The only tryptophan of the target, a YdhG-like domain-containing protein, lay in a loop, on a surface it shared with several tyrosines and charged residues.

Target sequence: MTDAPGKPTTVDEYLATLAPDAREVVAHLRALVHETVPGLDERISYGIPTFTRDDRYVVYLAGWAHHVSLYPVPEVDDELARRIARYQDGKGTLRFPLAEPVPDDVVRAVVERLAARRDGAAG

Starting minibinder, 73 residues: GIEKVKKVLSDNFPDGEAIFKEFKKDIEESNKPDSKRIYRVLSKLADKVSPEELLEKLIQFPANPKELDEFEQ

Backbone model:
């Protein structure tokens, strides 16, 4: 068998590689990211959807067999820390099981913090 | 050291070698002050965590270098 695997180069192509349930959730999170922070661009970095402002990453999404992951986890205050705790795997990842509804309010709050890091950072 | 990270990514992701090269380029070309620490910690984790977890640490440590403290003595 000759294998010439093309890796996805757009988020639409990436979504096409996912099983239907993961595809639906990643597409939902993609829309939520754009709704939360208007004006972000999309690309593929590290093999996964990457959302950028001014050519700098803001957030990454990845679909897996049983969950969707959101990276990275920013520094958060105590209140948001409690809201994300059940989704947090270690300190670096939020995991949203495919079998559960996406917690839109939590995702928005996290994405807002990630975008805000770019507003105050040099460069 | 960092060859373990490359091997795990290459073995477990279809484009894993390209992912590794992108990561190295980003870290080395940005001159991030924590690059050597990040490489060291990732090398220690490479055969102790799942490939998915390794990818997430590869993303997370540059974004939040304070997380490295937990893994260093």
């Amino acid at each position: 068998m000759t294998d010439a695997p093309g890796k996805p180069t757009t988020v639409d192509e990436y979504l096409a590689t996912l099983a239907p349930d993961a595809r639906e959730v990643v597409a939902h999170l993609r829309a939520l990211v754009h709704e939360t922070v208007p004006g972000l661009d999309e690309r593929i970095s590290y093999g996964i959807p990457t959302f950028t402002r001014d050519d700098r990453y803001v957030v990454y999404l990845a679909g897996w067999a049983h969950h969707v992951s959101l990276y990275p986890v920013p520094e958060v205050d105590d209140e948001l820390a409690r809201r994300i705790a059940r989704y947090q795997d270690g300190k670096g990842t939020l995991r949203f099981p495919l079998a559960e509804p996406v917690p839109d309010d939590v995702v928005r709050a996290v994405v807002e913090r990630l975008a805000a890091r770019r507003d105050g950072a040099a460069g | 050291g960092i060859e373990k990270v490359k091997k795990v990514l290459s073995d477990n992701f279809p484009d894993g070698e390209a992912i590794f090269k992108e990561f190295k380029k980003d870290i080395e070309e940005s001159n991030k002050p924590d690059s050597k620490r990040i490489y060291r910690v990732l090398s220690k984790l490479a055969d102790k965590v799942s490939p998915e977890e390794l990818l997430e640490k590869l993303i997370q440590f540059p974004a939040n270098p304070k997380e490295l403290d937990e893994f260093e003595q």

All structures and binding outcomes here were computational estimates, and none was measured. Substitutions always refer to the binder.

## Design 1

A18->T + K57->R + A63->R + E67->L lowered predicted affinity relative to the start. Neither sequence could be placed reliably on the target, so contacts could not explain the loss. The start remained the running best.

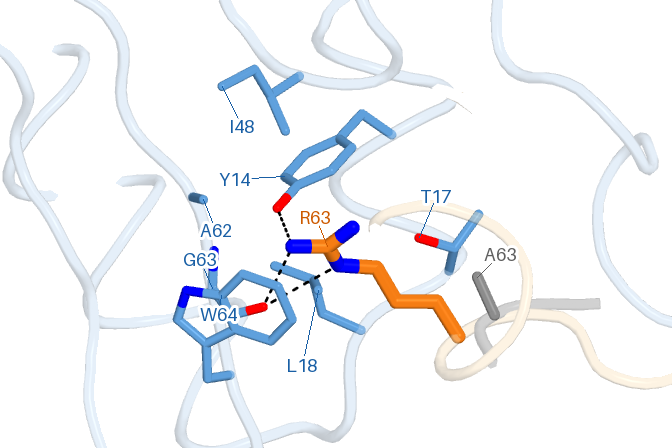
A63->R near target I48 and W64, with the old binder overlaid on the new pose (old side chain gray, new one orange, target residues blue). The close-ups each come from a single predicted structure, whose polar contacts are dashed; the discussion ignores those that don't recur across predictions.

## Design 2

With V8->I + D26->E + S43->E + Q60->H, computed binding went down. The substitutions were spread across helices 1 to 4 and added negative charge, but the binding geometry remained too uncertain to interpret.

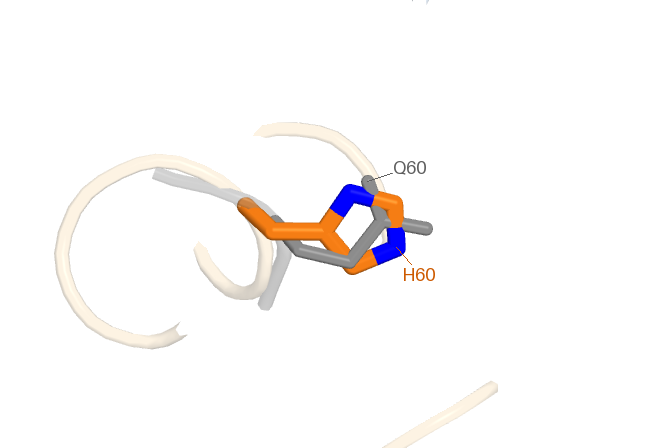
Q60->H, with the old binder overlaid on the new pose and no target residue close enough to draw.

## Design 3

K7->S + E56->K + Q60->A + F71->Y gave a predicted loss against the start. Helix 4 had a charge reversed and an amide removed, though without a dependable pose neither change could be tied to the result.

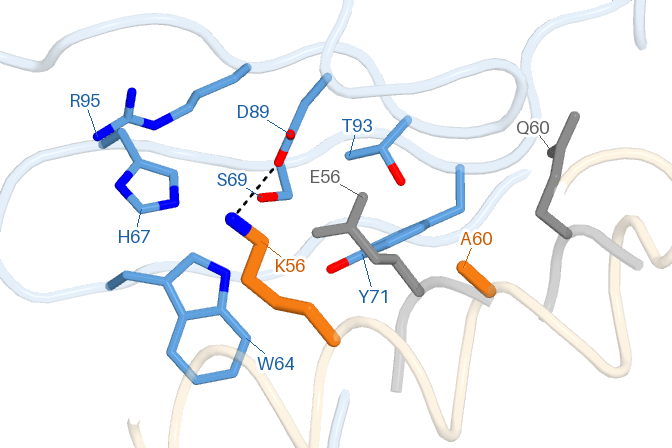
E56->K + Q60->A, with target Y71, D89, T93 and R95.

## Design 4

D15->G + E53->K produced a large predicted gain and became the running best. The binder now had a well-defined pose, in which K53 on helix 4 formed a salt bridge with target D89, a residue the original glutamate would probably have repelled. G15, in a binder loop, only grazed target P5, G6 and K7; shedding the aspartate side chain may have let that loop bend or approach more easily. Neither substitution was tested alone, so the credit could not be divided.

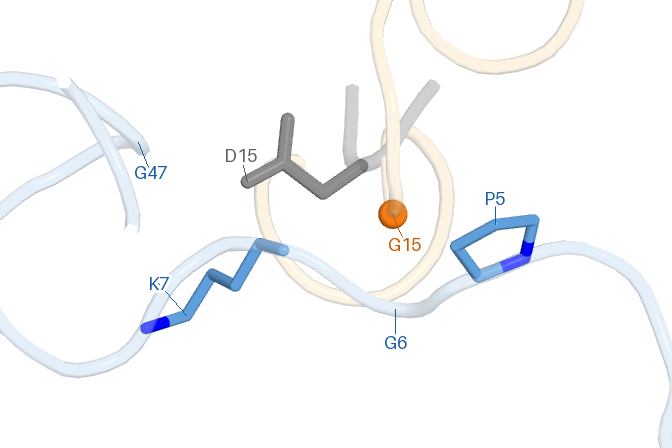
D15->G, with target P5, G6, K7 and G47.

## Design 5

Predicted affinity was next evaluated for E22->R + S35->R + L58->M + Q60->L, and it rose, so all four were carried forward. Binder Q60 had hydrogen-bonded to target T93 and the backbone of G92. Leucine gave up those bonds and rested against target P72 and G92, a proline and glycine patch suited to a nonpolar side chain. Next door, binder I59 exchanged contact with target I48 for Y71.

R22 still lay against target Y46, but lacked the glutamate's hydrogen bond to that residue's backbone and its contact with target S45. M58 only brushed Y46, where L58 had packed, and position 35 made no lasting contact either way. Better nonpolar packing may have outweighed the lost hydrogen bonds.

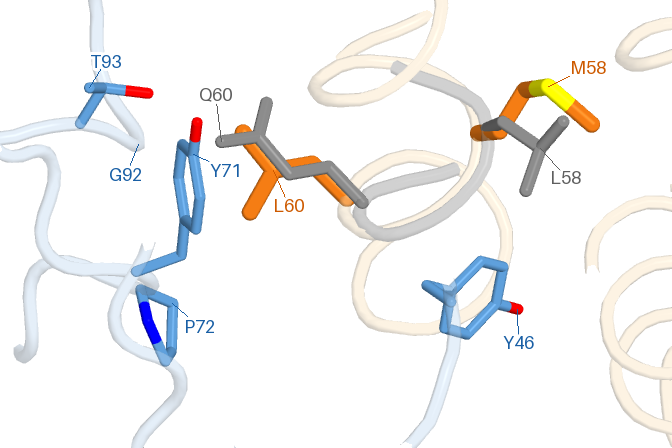
Q60->L + L58->M, with target Y46, Y71, P72, G92 and T93.

## Design 6

F23->R + E52->K was predicted to be severely damaging relative to design 5, and left no reliable pose. Binder E52, on helix 4, had hydrogen-bonded to target W64 and H67, packed against W64 and formed a salt bridge with R95. Lysine could not accept those hydrogen bonds and would face a like charge. On helix 2, arginine also replaced the aromatic ring that had met target Y46.

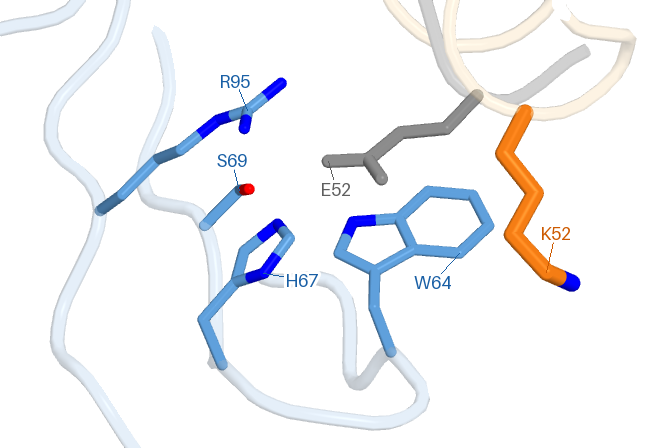
E52->K, overlaid on the earlier pose, with target W64, H67, S69 and R95.

## Design 7

After F13->V + E52->D + L55->V, computed binding dropped sharply and the placement became uncertain. Binder F13 had leaned on target W64, and L55 on both Y46 and W64, so the smaller valines probably left gaps. Aspartate kept the charge at position 52 but was a methylene shorter, perhaps too short to reach the same partners.

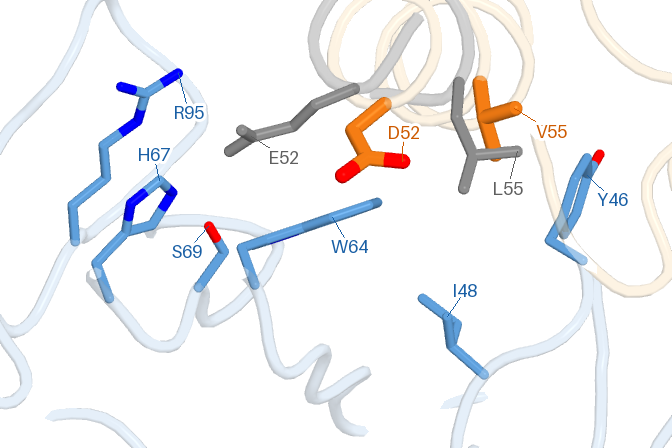
E52->D + L55->V, overlaid on the earlier pose, with target Y46, W64, H67 and R95.

## Design 8

F13->I + P14->L + L55->K + E56->R was expected to be a far weaker binder, with no trustworthy pose. In the running best, P14 touched target K7, while E56 packed against target Y71 and T93 and hydrogen-bonded to T93. Besides altering those positions and removing the F13 ring, this design put a charge where L55 had met the target's aromatic rings, a likely costly place to bury one.

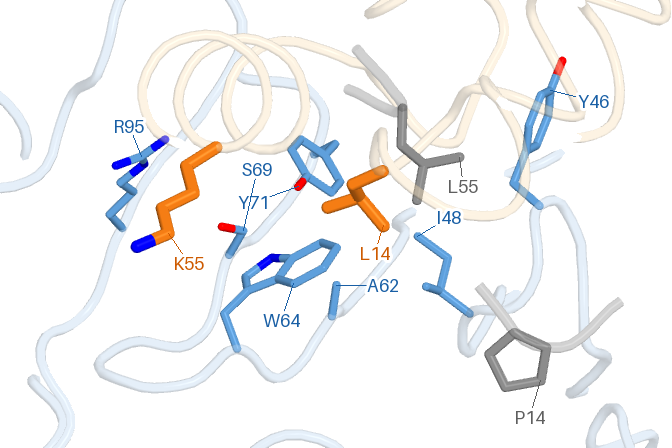
P14->L + L55->K, overlaid on the earlier pose, with target Y46, I48, W64 and Y71.

## Design 9

E52->K + E56->K brought a large predicted loss, and the pose was no longer defined. Binder E56 had sat close to the like-charged target D89, so a lysine there might have seemed attractive. Any such benefit failed to offset the double charge reversal, which presumably broke the polar network with target W64, H67, T93 and R95.

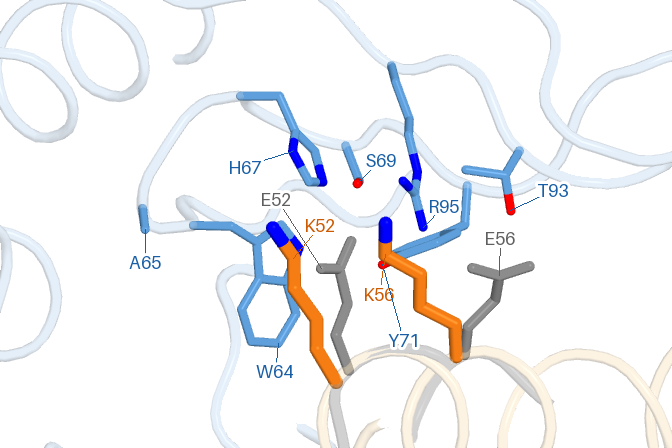
E52->K + E56->K, overlaid on the earlier pose, with target W64, H67, T93 and R95.

## Design 10

With P14->N + D26->F + E52->Q + K53->Y, predicted affinity fell steeply. Only the old contacts were dependable enough to read. Neutral residues at 52 and 53 could not keep the salt bridges to target R95 and D89, even though glutamine preserved the shape of glutamate. Phenylalanine likewise could not replace the hydrogen bond between binder D26 and target Y46.

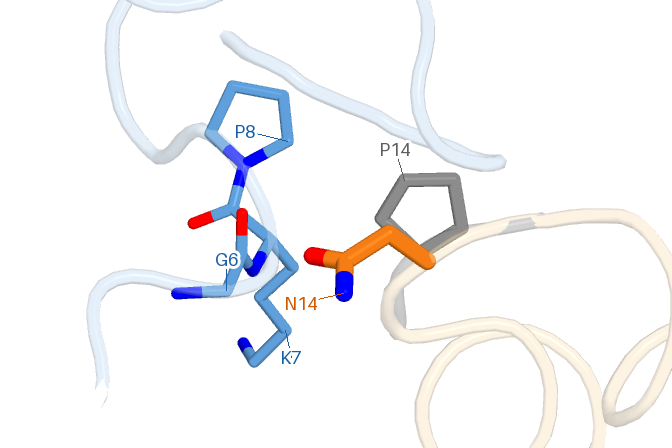
P14->N, overlaid on the earlier pose, with target G6, K7 and P8.

## Design 11

P14->D + R22->P + E56->V sent computed binding far down, with no clear docking geometry. Proline within helix 2 may have distorted the stretch facing target Y46, and the valine side chain could not hydrogen-bond to target T93. Removing the acid near target D89 and adding one near target K7 did not compensate.

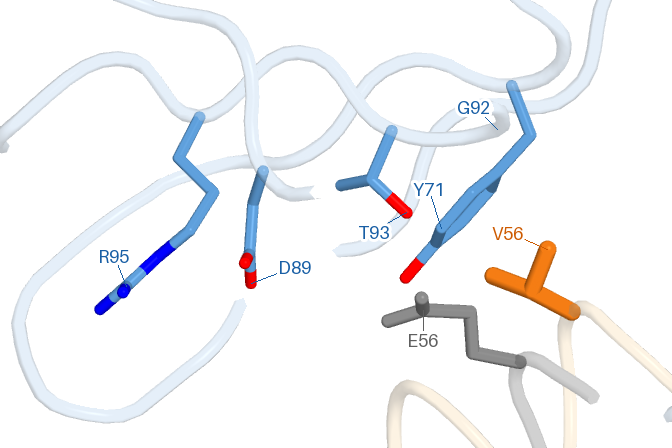
E56->V, with target Y71, D89, G92, T93 and R95.

## Design 12

F23->M + E52->K + K53->E + L55->A was predicted to be highly damaging, and its pose was unresolved. Swapping the charges at 52 and 53 preserved their sum, but in the earlier geometry it would set lysine by target R95 and glutamate by target D89. Methionine and alanine probably also thinned the packing around target Y46.

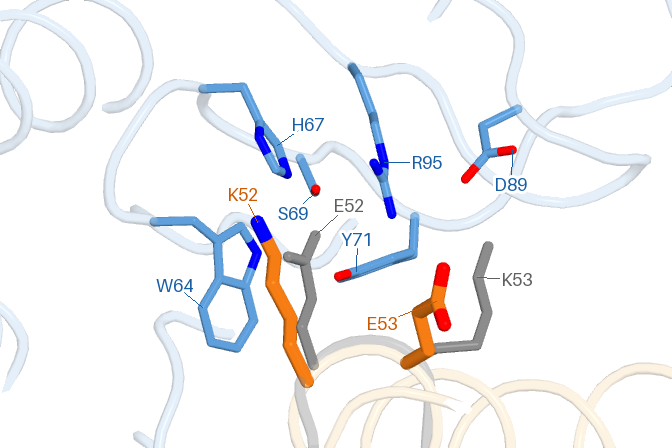
E52->K + K53->E, overlaid on the earlier pose, with target W64, H67, D89 and R95.

## Design 13

For E52->K + I59->Y + L60->H + E67->R, the predicted loss was large and the placement doubtful. Binder I59 had nestled among target Y46, Y60 and Y71, where tyrosine may have been too bulky. Histidine made position 60 more polar, while E67 had only skimmed target K91 and G92. Because E52->K had accompanied other large losses, the cost of the remaining substitutions was unclear.

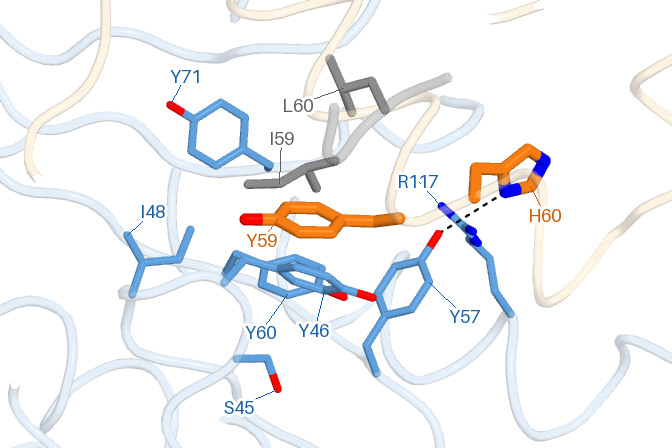
I59->Y + L60->H, with target Y46, Y57, Y60 and Y71.

## Design 14

D26->E + E56->K + L60->A was expected to bind much more weakly, and lost the defined pose despite retaining E52. The longer acid at 26 may have misaligned the hydrogen bond to target Y46, lysine may have disturbed the one to target T93, and alanine offered less surface to target P72 and G92.

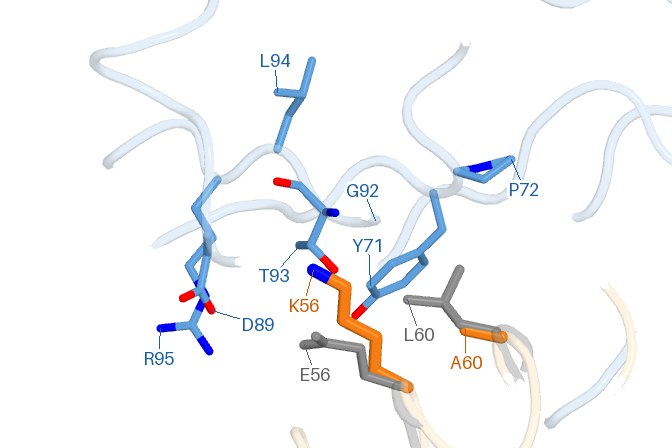
E56->K + L60->A, overlaid on the earlier pose, with target Y71, P72, D89, G92 and T93.

## Design 15

M58->Q + A63->F cut predicted affinity sharply, leaving no credible pose. Binder A63 had sat against target Y57, possibly too closely to admit a phenyl ring. M58 had made only glancing contact with target Y46, so any harm from glutamine may instead have involved the binder's own packing.

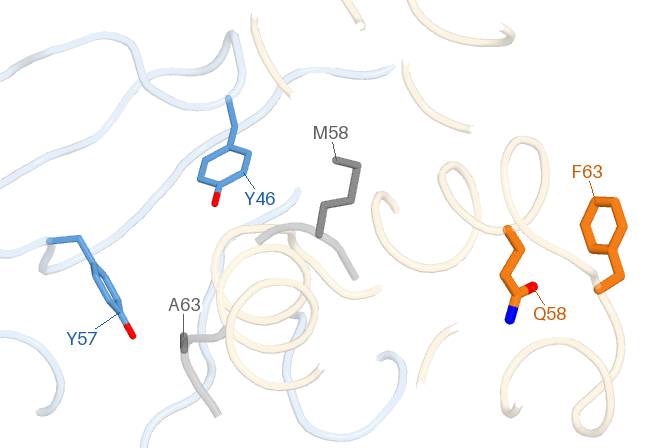
M58->Q + A63->F, overlaid on the earlier pose, with target Y46 and Y57.

## Design 16

With K4->E + R22->K + P33->G, computed binding went up, and this design replaced design 5 as the running best. K22 lay against target Y46 as arginine had, and positions 4 and 33, on helices 1 and 3, had no persistent target contact before or after. The contacts did not explain the gain.

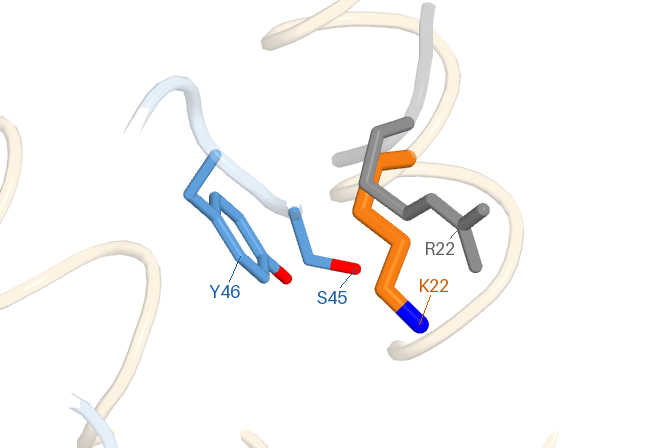
R22->K, with target S45 and Y46.

## Design 17

F13->L + I19->M + F23->Y + I59->M gave a large predicted loss against design 16, with an uncertain pose. Binder I19 had packed against target Y46 and G47, F23 and I59 had also met Y46, and F13 had met W64. All the replacements were largely hydrophobic, which suggested that shape mattered at one or more of these positions.

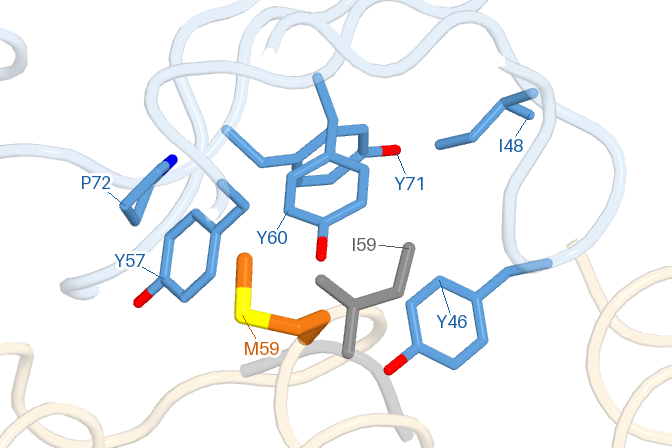
I59->M, with target Y46, I48, Y60 and Y71.

## What the predictions favored

Design 16 was the best overall, with far higher predicted affinity than the start and a confidently modelled interface. It carried K4->E + D15->G + E22->K + P33->G + S35->R + E53->K + L58->M + Q60->L.

Final sequence: GIEEVKKVLSDNFPGGEAIFKKFKKDIEESNKGDRKRIYRVLSKLADKVSPEKLLEKMILFPANPKELDEFEQ

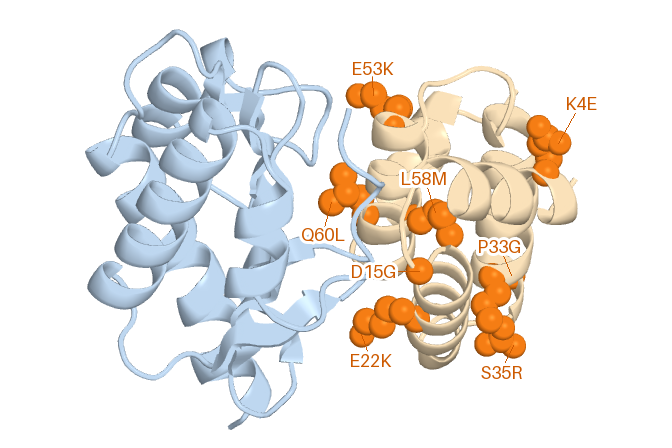
The final complex, with the target pale blue, the binder pale orange and side chains that differ from the start as orange spheres.

The predictions favored a binder fitted closely around target Y46 and W64. On helix 2, I19, K22 and F23 packed against Y46, and D26 hydrogen-bonded to it. Binder L55 spanned both rings, and the loop supplied an aromatic F13 for W64, followed by P14 against target K7 and a glycine at 15. Further along helix 4, the preferred residues were a branched I59 among the target's tyrosines, a nonpolar L60 against target Y71, P72 and G92, and a small A63 against target Y57.

The favored charge pattern was glutamate at 52 for target W64, H67 and R95, lysine at 53 for target D89, and glutamate at 56 for target T93. The predictions argued against reversing or removing those charges, shrinking or charging L55, enlarging A63, putting proline in helix 2, or reshaping the hydrophobic contacts. Since every design combined substitutions, each single-position preference remained an inference.